# Greasy Helices, Charged Rims: A Nanobody Against a DinB Family Protein

The target is a DinB family protein from a Cellvibrionales bacterium, and the binder is a nanobody. The chemical problem is a mixed surface. Helices and loops offer phenylalanine, leucine, valine and alanine side chains, which favor nonpolar partners, but arginine, lysine, histidine and glutamate sit among them. A binder must cover the greasy parts without placing the wrong charge beside the polar ones.

Both the structures and the binding effects below are computed, judged in silico by how a model rates each interface; nothing here has been measured.

Target sequence: MLQQNNCFLLKRFLTIIESLTDGQYLLDKQPLFNSSVGAHTRHVLDHYQAFIDGLPMGHINYDARARVSDVELNRTVAIEKINSIITCIAQIDNHDQALLVSVDVGMPENEDVVPQRSTVGRELTFLHGHLVHHEALVAFILRAQNVSLDVDNVGLAPSTVKHREAL

Starting nanobody: QVQLVETGGGLVQAGGSLRLSCAASGNISGIIAMGWFRQAPGKQRELVAAIVGQDNTEYADSVKGRFTISRDNTKGSVYLQMNSLKPEDTAVYYCAALDRRRSGPLLFYWGRGTQVTVSS

Folding the sequences together gives this model.
Amino acid sequence: MLQQNNCFLLKRFLTIIESLTDGQYLLDKQPLFNSSVGAHTRHVLDHYQAFIDGLPMGHINYDARARVSDVELNRTVAIEKINSIITCIAQIDNHDQALLVSVDVGMPENEDVVPQRSTVGRELTFLHGHLVHHEALVAFILRAQNVSLDVDNVGLAPSTVKHREAL
Amino acid sequence: QVQLVETGGGLVQAGGSLRLSCAASGNISGIIAMGWFRQAPGKQRELVAAIVGQDNTEYADSVKGRFTISRDNTKGSVYLQMNSLKPEDTAVYYCAALDRRRSGPLLFYWGRGTQVTVSS
Repeated sequence: MLQQNNCFLLKRFLTIIESLTDGQYLLDKQPLFNSSVGAHTRHVLDHYQAFIDGLPMGHINYDARARVSDVELNRTVAIEKINSIITCIAQIDNHDQALLVSVDVGMPENEDVVPQRSTVGRELTFLHGHLVHHEALVAFILRAQNVSLDVDNVGLAPSTVKHREAL
Repeated sequence: QVQLVETGGGLVQAGGSLRLSCAASGNISGIIAMGWFRQAPGKQRELVAAIVGQDNTEYADSVKGRFTISRDNTKGSVYLQMNSLKPEDTAVYYCAALDRRRSGPLLFYWGRGTQVTVSS
């Protein structure tokens, strides 16, 4: 199901973020993509939050900005936000629900933005692909910093990783 | 399994151009991103350019405007056009590919590298 697929990918992303030091999360020295892991995390979570916030009114605005979230600069805040988003996404059960979607695509400043028709299922598909994209950029950033993302660390629960590392 | 082979390295004068190619073979259906890393003697390996999907590209600041990454998803190939080469671009250049894995962890694959030498 689309909500389950999104939750799986969010949990995989969470595992990556949990495995970092705060320094690795924030590092922007010699930036190859001019962005930190924190910046990509904020960007992903802003989209999921905009989707969640817009569901009750049937209108999603992906350009709405979170007011006081320090997701980009605070890894603990990011972890809490990912878990909150997972909880909300897991409860979605009507993929055919109609939505209006607004996205700033660089329209001329003197033109009205016309919201696009969509559905809950279509937007979950978009969010899934969007997260895959940013997860890939995060993976490249971390490899450029020589941070290991080997299969054992990404695919294992934190308690399992601790036992294997102690051996 | 995915295997990556780089070609197109060599010796070139400063101000010259080279085009690197990387061919992927094996089960390439899961490859969502490809890129180029480089490593100069005594330095850490650094990301040069990456392409995610078909045309979402990112570059290191040191190569922006001089290098262009492109990809042929149907062949699993990635290319790096390197123009206005400088001696500081001298390095071993490595191709990398990221396998998304629908139900498992992310996987990186690496090529063996190709030498680029830019003489002054």

Numbering runs sequentially along each chain, not by an antibody scheme. Each variant is compared with the template, the best design so far.

## 1. V52T, R100S and S103T

The first variant changes Val52 in CDR2 and Arg100 and Ser103 in CDR3. It is computed to bind about as well as the template, which stays unchanged. Thr52 keeps the target's His133 and Leu137 but loses Ala136. Arg100 had hydrogen bonds to the target's Arg12 and His128; Ser100 packs on Leu156 instead, and Thr103 reaches Asp152. The whole pose shifts, so losses and gains may simply offset each other.

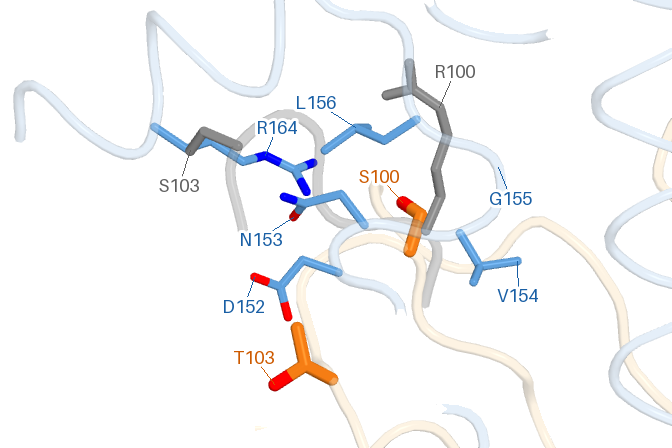
Close-up of R100S and S103T, with old side chains gray, new ones orange and the target's residues, including Asp152 and Leu156, blue. These views use one predicted model apiece and draw its polar contacts as dashes; the discussion ignores those that don't recur across predictions.

## 2. N56Y and L106F

These mutations enlarge Asn56 in CDR2 and Leu106 in CDR3. The modelled interaction is essentially unchanged, and the template stands. Tyr56 keeps the packing on the target's His133, and adds Leu137 and a hydrogen bond to His134. Phe106 holds Arg12 and Glu135 while adding Ile16 and Ala139. The extra contacts bring no predicted gain, and they don't explain why; the pose also shifts.

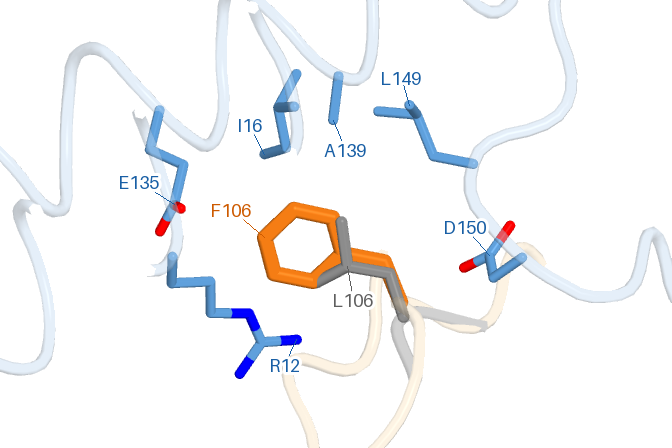
Close-up of L106F beside the target's Arg12, Ile16, Glu135 and Ala139.

## 3. M34V, E58M and F108H

Here Met34 in CDR1, Glu58 in CDR2 and Phe108 in CDR3 all change. The variant is a much poorer predicted binder, so none of the three is kept. In the template, Phe108 packs on the target's Ala139, Phe140 and Arg143, Glu58 packs on Phe33, and Met34 only grazes Phe140. The variant's own pose is too uncertain to read. One plausible factor is that histidine is more polar than phenylalanine and suits this largely nonpolar patch less well.

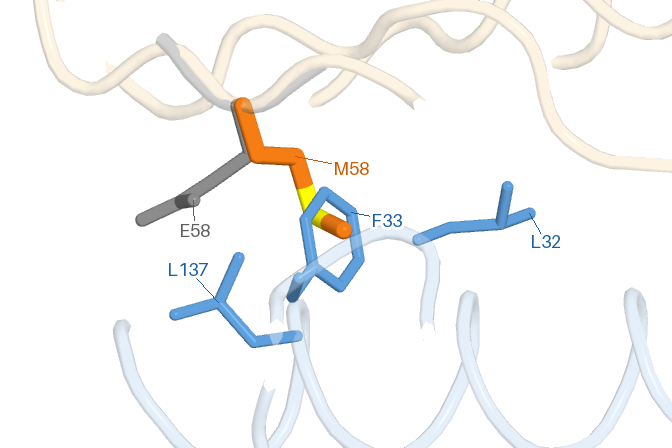
Close-up of E58M near the target's Leu32, Phe33 and Leu137.

## 4. R102D and F108V

Both mutations lie in CDR3, and together they are expected to reduce affinity. The template is retained. Arg102 makes only marginal contact with the target's Phe8, whereas Phe108 covers Ala139, Phe140 and Arg143. Valine is nonpolar too, but smaller and not aromatic, so it may cover that patch less fully. The model gives no reliable pose to confirm this, and R102D may contribute.

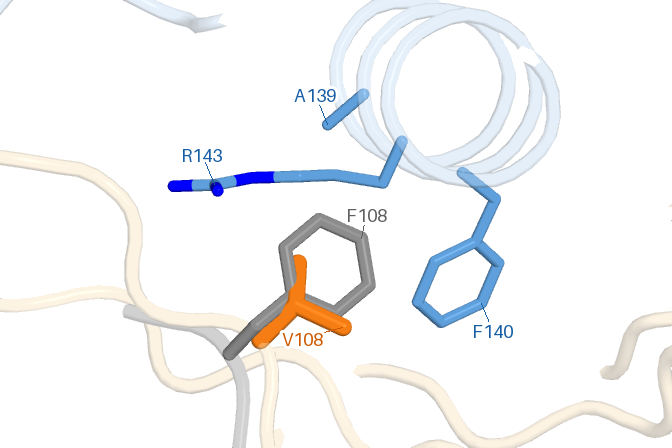
Close-up of F108V with the target's Ala139, Phe140 and Arg143.

## 5. S103G and L106V

Another CDR3 pair trims Ser103 and Leu106. The modelled interaction gets weaker, and the template does not move. Ser103 has only a glancing contact with the target's Phe8, while Leu106 packs on Arg12 and Glu135. Valine's shorter side chain probably reaches less of that surface, although the variant's contacts cannot be trusted and the two effects are not separated.

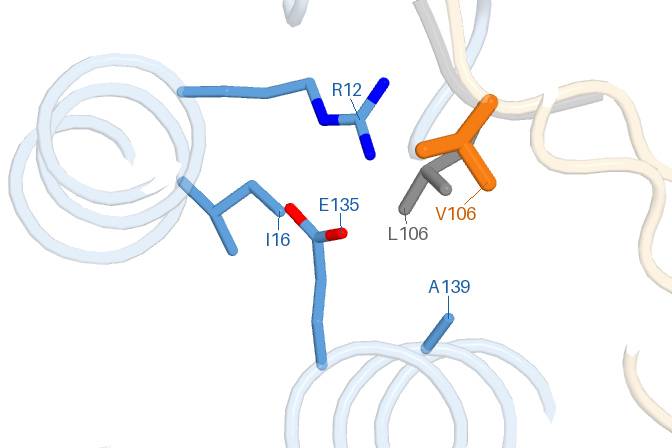
Close-up of L106V near the target's Arg12, Ile16, Glu135 and Ala139.

## 6. L98F and P105R

Leu98 and Pro105, both in CDR3, become larger residues. This variant is predicted to bind worse, and the template keeps its original pair. Leu98 packs on the target's Ala136 and Ala139, and Pro105 on Val151. Phenylalanine may be too bulky beside the two alanines, while arginine puts charge near a nonpolar valine. With no dependable pose, neither mutation can be singled out.

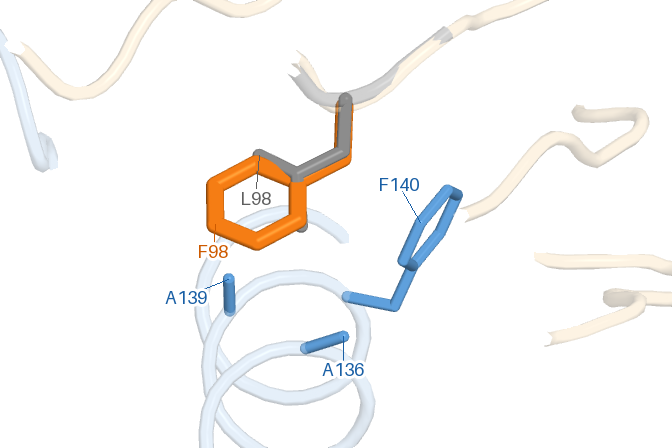
Close-up of L98F beside the target's Ala136, Ala139 and Phe140.

## 7. G104W and P105A

These neighbors sit in CDR3. Together they are predicted to bind better, and both are carried forward into a new template. Gly104 offered only a backbone hydrogen bond to the target's Arg12. Trp104 keeps it and packs on Phe8, Lys11, Arg12 and Val151. Ala105 loses most of proline's contact with Val151, but Leu106 now packs there. A large aromatic side chain probably supplies much of the gain, though the pair was not split.

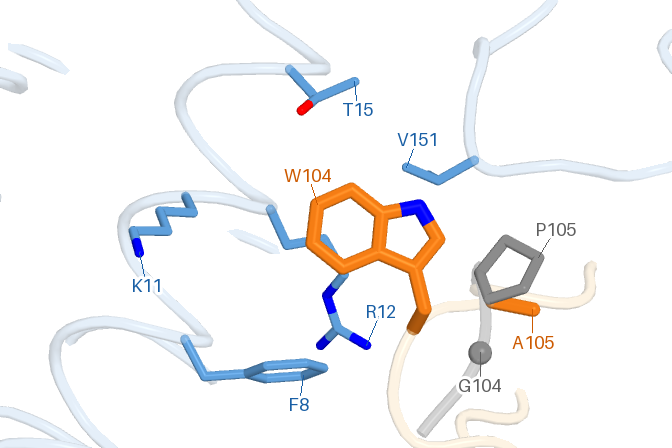
Close-up of G104W and P105A near the target's Phe8, Lys11, Arg12, Thr15 and Val151.

## 8. G35P, R100Q and L106V

One mutation falls in CDR1 and two in CDR3. The combination is computed to be strongly unfavorable, so the template is unchanged. Gly35 just brushes the target's Phe140, Arg100 places like charge near Arg12, and Leu106 packs on Arg12, Glu135 and Val151. R100Q removes a positive charge, yet any benefit is not enough here. Valine's smaller size at 106 may contribute; without a trustworthy pose, the cause stays open.

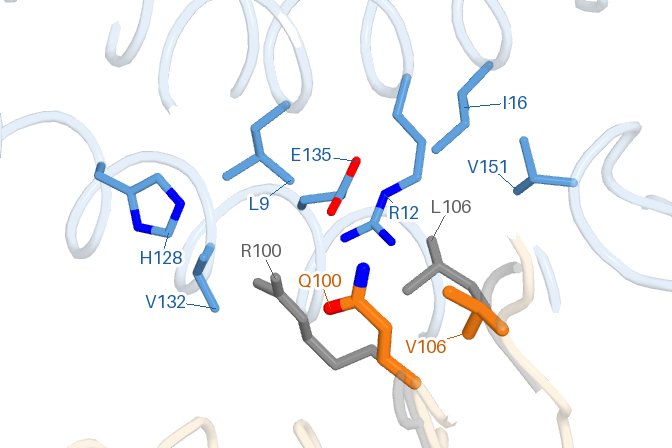
Close-up of R100Q and L106V near the target's Arg12, His128, Val132, Glu135 and Val151.

## 9. V52P, N56K and L107I

Val52 and Asn56 lie in CDR2, Leu107 in CDR3. This set is a poorer predicted binder, and nothing is adopted. Pro52 still packs on the target's His133 and Leu137 but loses Ala136. Lys56 retains His133, and Ile107 barely meets Val151. Elsewhere, Trp104 loses its backbone hydrogen bond to Arg12 and Glu58 loses Leu137, while Phe108 gains Ala139. The reduced contact fits the result, but no single mutation can be blamed.

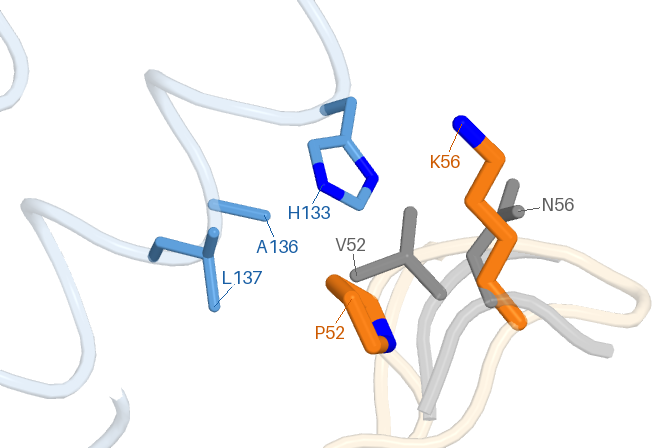
Close-up of V52P and N56K with the target's His133, Ala136 and Leu137.

## 10. V52E, Y59L and L106A

Two CDR2 residues and one in CDR3 change. The modelled interaction becomes far weaker, leaving the template as it was. Val52 packs on the target's His133, Ala136 and Leu137; Tyr59 touches Leu32 and Phe33 lightly; Leu106 packs on Arg12, Glu135 and Val151. A charged glutamate is likely a poor match for Ala136 and Leu137, and alanine offers little bulk at 106. The variant's pose is unclear, so these remain suggestions.

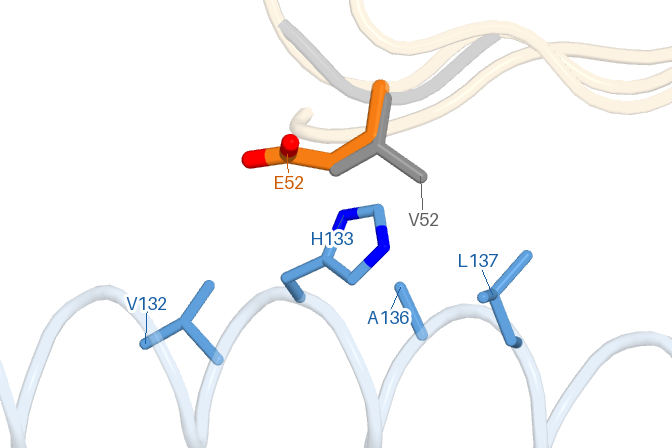
Close-up of V52E near the target's Val132, His133, Ala136 and Leu137.

## 11. E58N and R100G

Glu58 in CDR2 and Arg100 in CDR3 both lose their charge. The variant is predicted to bind far better, and both mutations join the template. Asn58 still packs on the target's Phe33, though not Leu137. Arg100 sat close to the like-charged Arg12; Gly100 instead makes a backbone hydrogen bond to it. Ile32 also gains Val132 and Ala136. Relief of repulsion is a reasonable inference, but earlier sets that removed this arginine did not improve, so it cannot be the whole story.

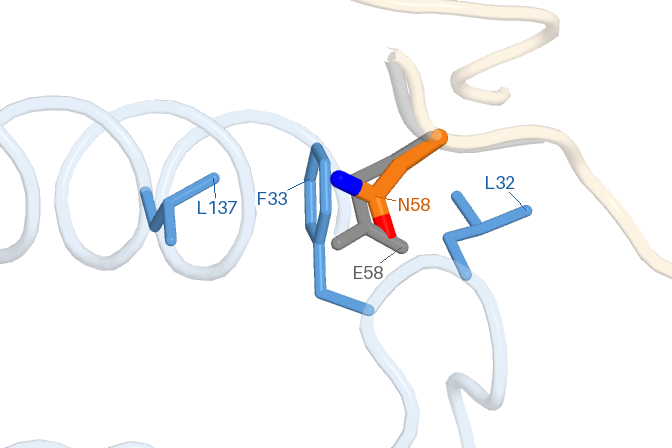
Close-up of E58N beside the target's Leu32, Phe33 and Leu137.

## 12. A33M, V52K and W104T

The changes span CDR1, CDR2 and CDR3. Affinity is expected to fall sharply, and the template holds. Ala33 packs on the target's Phe140, and Val52 on His133, Ala136 and Leu137. Trp104 now packs on Phe8, Leu156, Thr160 and Arg164. Threonine is much smaller and not aromatic, so it probably cannot replace that coverage; lysine at 52 may add an unsuitable charge. The variant's contacts are not resolved with confidence.

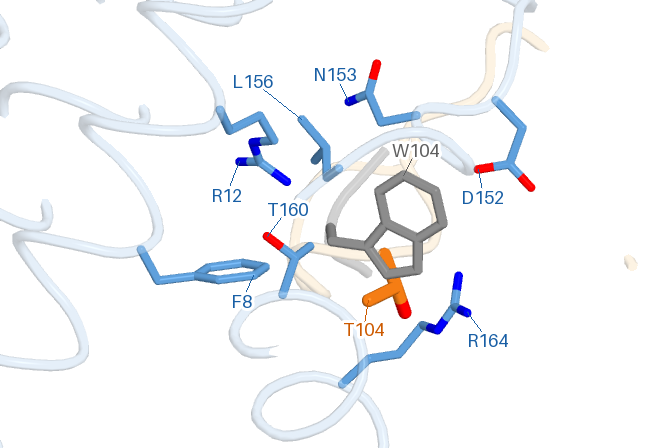
Close-up of W104T near the target's Phe8, Arg12, Leu156, Thr160 and Arg164.

## 13. N58E and W104L

This pair restores Glu58 in CDR2 and shrinks Trp104 in CDR3. It is predicted to bind worse and is not kept. Glu58 packs on the target's Phe33 just as Asn58 did. Leu104, however, retains only Phe8 and gives up Leu156, Thr160 and Arg164. Leucine is nonpolar but smaller than tryptophan, which plausibly accounts for some of the loss.

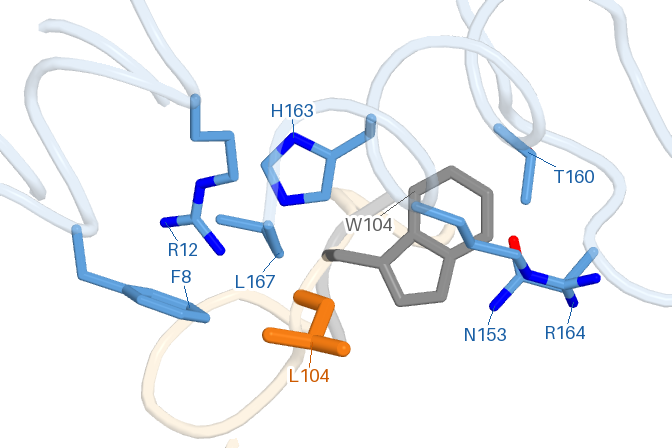
Close-up of W104L with the target's Phe8, Arg12, Thr160 and Arg164.

## 14. G35E, L106S and L107F

Gly35 is in CDR1; Leu106 and Leu107 are in CDR3. The result is computed to be highly unfavorable, and the template stays put. Gly35 lightly touches the target's Phe140, Leu106 packs on Arg12, and Leu107 has no steady contact. Glutamate brings charge close to an aromatic ring, and serine replaces a greasy side chain with a small polar one. Either could hurt, but the pose is too doubtful to decide.

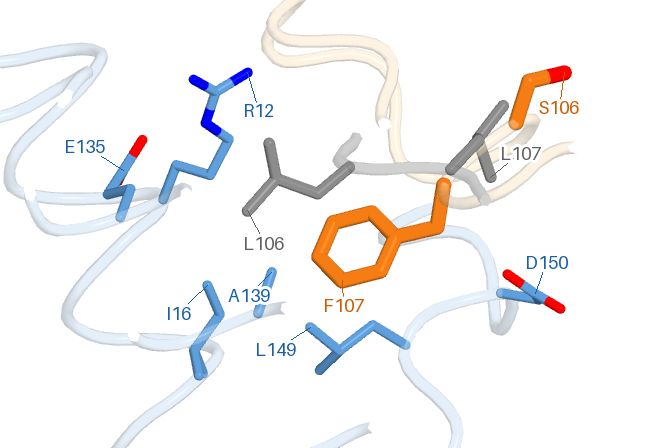
Close-up of L106S and L107F near the target's Arg12, Ile16, Glu135 and Leu149.

## 15. I32V and W104R

One CDR1 residue and one CDR3 residue change. The modelled interaction weakens, so both are left behind. Val32 keeps the target's Val132 but loses Ala136. Arg104 has only faint contact with Phe8, Arg12 and Leu156, where Trp104 packed firmly on Phe8, Leu156, Thr160 and Arg164. Adding positive charge near target arginines is a likely handicap. A new hydrogen bond from Asn58 to the backbone of Phe33 does not compensate.

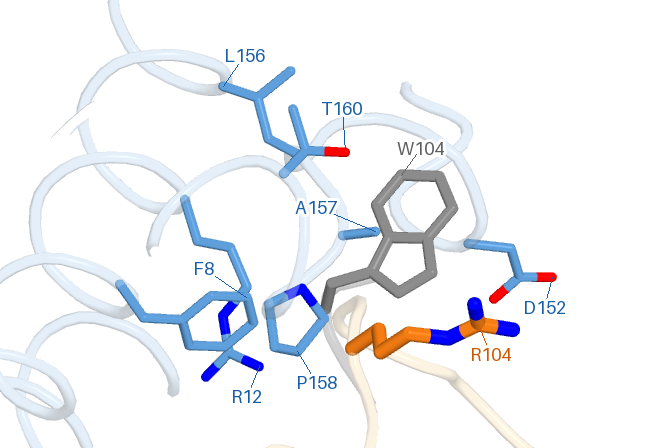
Close-up of W104R beside the target's Phe8, Arg12, Leu156 and Thr160.

## 16. L98F and G100K

Both mutations enlarge CDR3 residues. This is a far poorer predicted binder, and the template remains. Phe98 packs on the target's Glu135, Ala136 and Ala139 but loses Phe140. Lys100 keeps the backbone hydrogen bond to Arg12 and adds Val132, yet brings positive charge back near Arg12. The pose shifts, and Trp104 loses Phe8 and Leu156. Like charge may contribute, as may the bulk at 98.

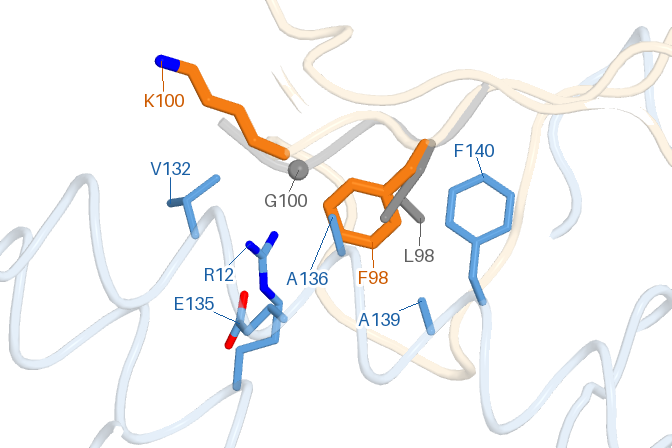
Close-up of L98F and G100K with the target's Arg12, Val132, Glu135, Ala136 and Ala139.

## 17. N56Q and L106G

CDR2 gains a longer amide and CDR3 loses a side chain. Predicted binding drops severely, and neither mutation is taken up. Gln56 preserves both the hydrogen bond to the target's His133 and the packing on it. Gly106 keeps no steady contact, where Leu106 packed on Arg12. The pose shifts as well, costing Leu98 its contact with Phe140. The missing nonpolar side chain at 106 is the likelier problem.

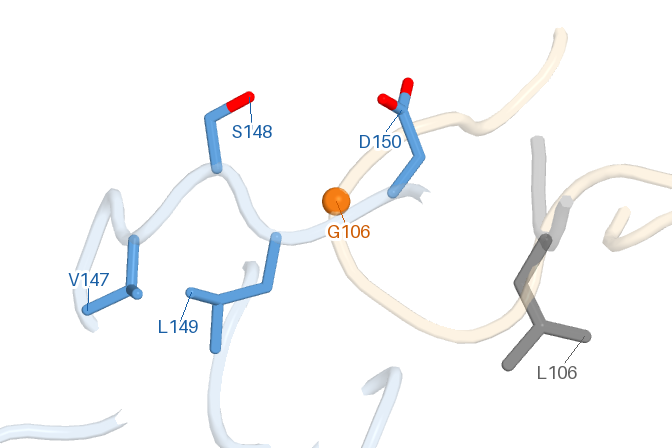
Close-up of L106G near the target's Val147, Ser148, Leu149 and Asp150.

## 18. R101L, L107I and Y109W

All three mutations fall in CDR3. The variant is expected to enhance affinity, and all three enter the template. Arg101 had no steady contact; Leu101 packs on the target's Val132, a sensible nonpolar match. Ile107 and Trp109 have no steady contact, like the residues they replace. Trp104 gains Lys11 and Arg12, including a backbone hydrogen bond to Arg12, but loses Leu156. The contacts point toward R101L without isolating it.

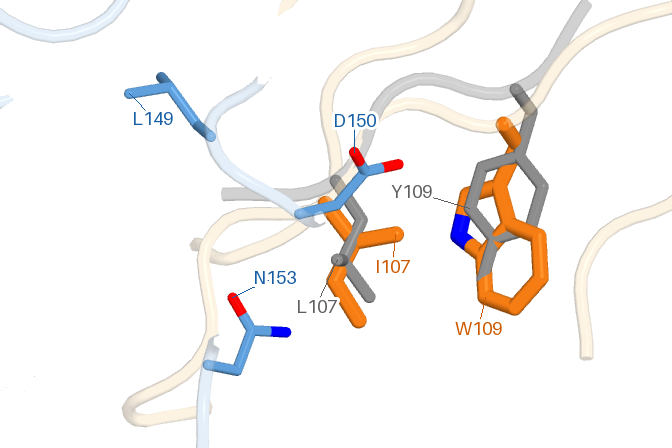
Close-up of L107I and Y109W near the target's Leu149, Asp150 and Asn153.

## The final design

This last template is the overall best, predicted to bind far better than the starting nanobody. It carries E58N, R100G, R101L, G104W, P105A, L107I and Y109W.

Final nanobody: QVQLVETGGGLVQAGGSLRLSCAASGNISGIIAMGWFRQAPGKQRELVAAIVGQDNTNYADSVKGRFTISRDNTKGSVYLQMNSLKPEDTAVYYCAALDGLRSWALIFWWGRGTQVTVSS

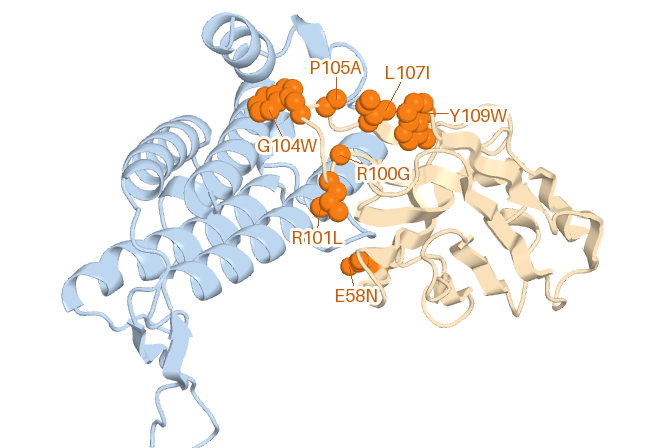
The whole final complex, with the target pale blue, the binder pale orange and the side chains that differ from the start shown as orange spheres.

## What this target wants from a binder

The predictions favor a nonpolar core with little added charge. On the binder, Ala33, Phe37, Leu47 and Phe108 gather around the target's Phe140. Phe108 is best left large and aromatic: histidine and valine both appeared in weaker variants. Leu98 suits the target's Ala136 and Ala139, and both sets with phenylalanine there did worse.

Val52 should stay nonpolar, facing His133, Ala136 and Leu137. Threonine was tolerated in its set, while proline, glutamate and lysine accompanied losses. Position 106 wants a sizable nonpolar side chain: leucine works and phenylalanine held level, but every set with valine, alanine, serine or glycine fell.

Tryptophan is the favored choice at 104, near the target's Phe8, Lys11 and Arg12; threonine, leucine and arginine all came with poorer predictions. At 100, glycine permits a backbone hydrogen bond to Arg12 without adding charge, and leucine at 101 can meet Val132. Asn58 looks preferable to glutamate beside Phe33, though its partners changed too.

Avoid new positive charge near the target's arginines, and avoid trimming the greasy contacts. Since mutations came in groups, these are patterns to test one at a time, not settled rules.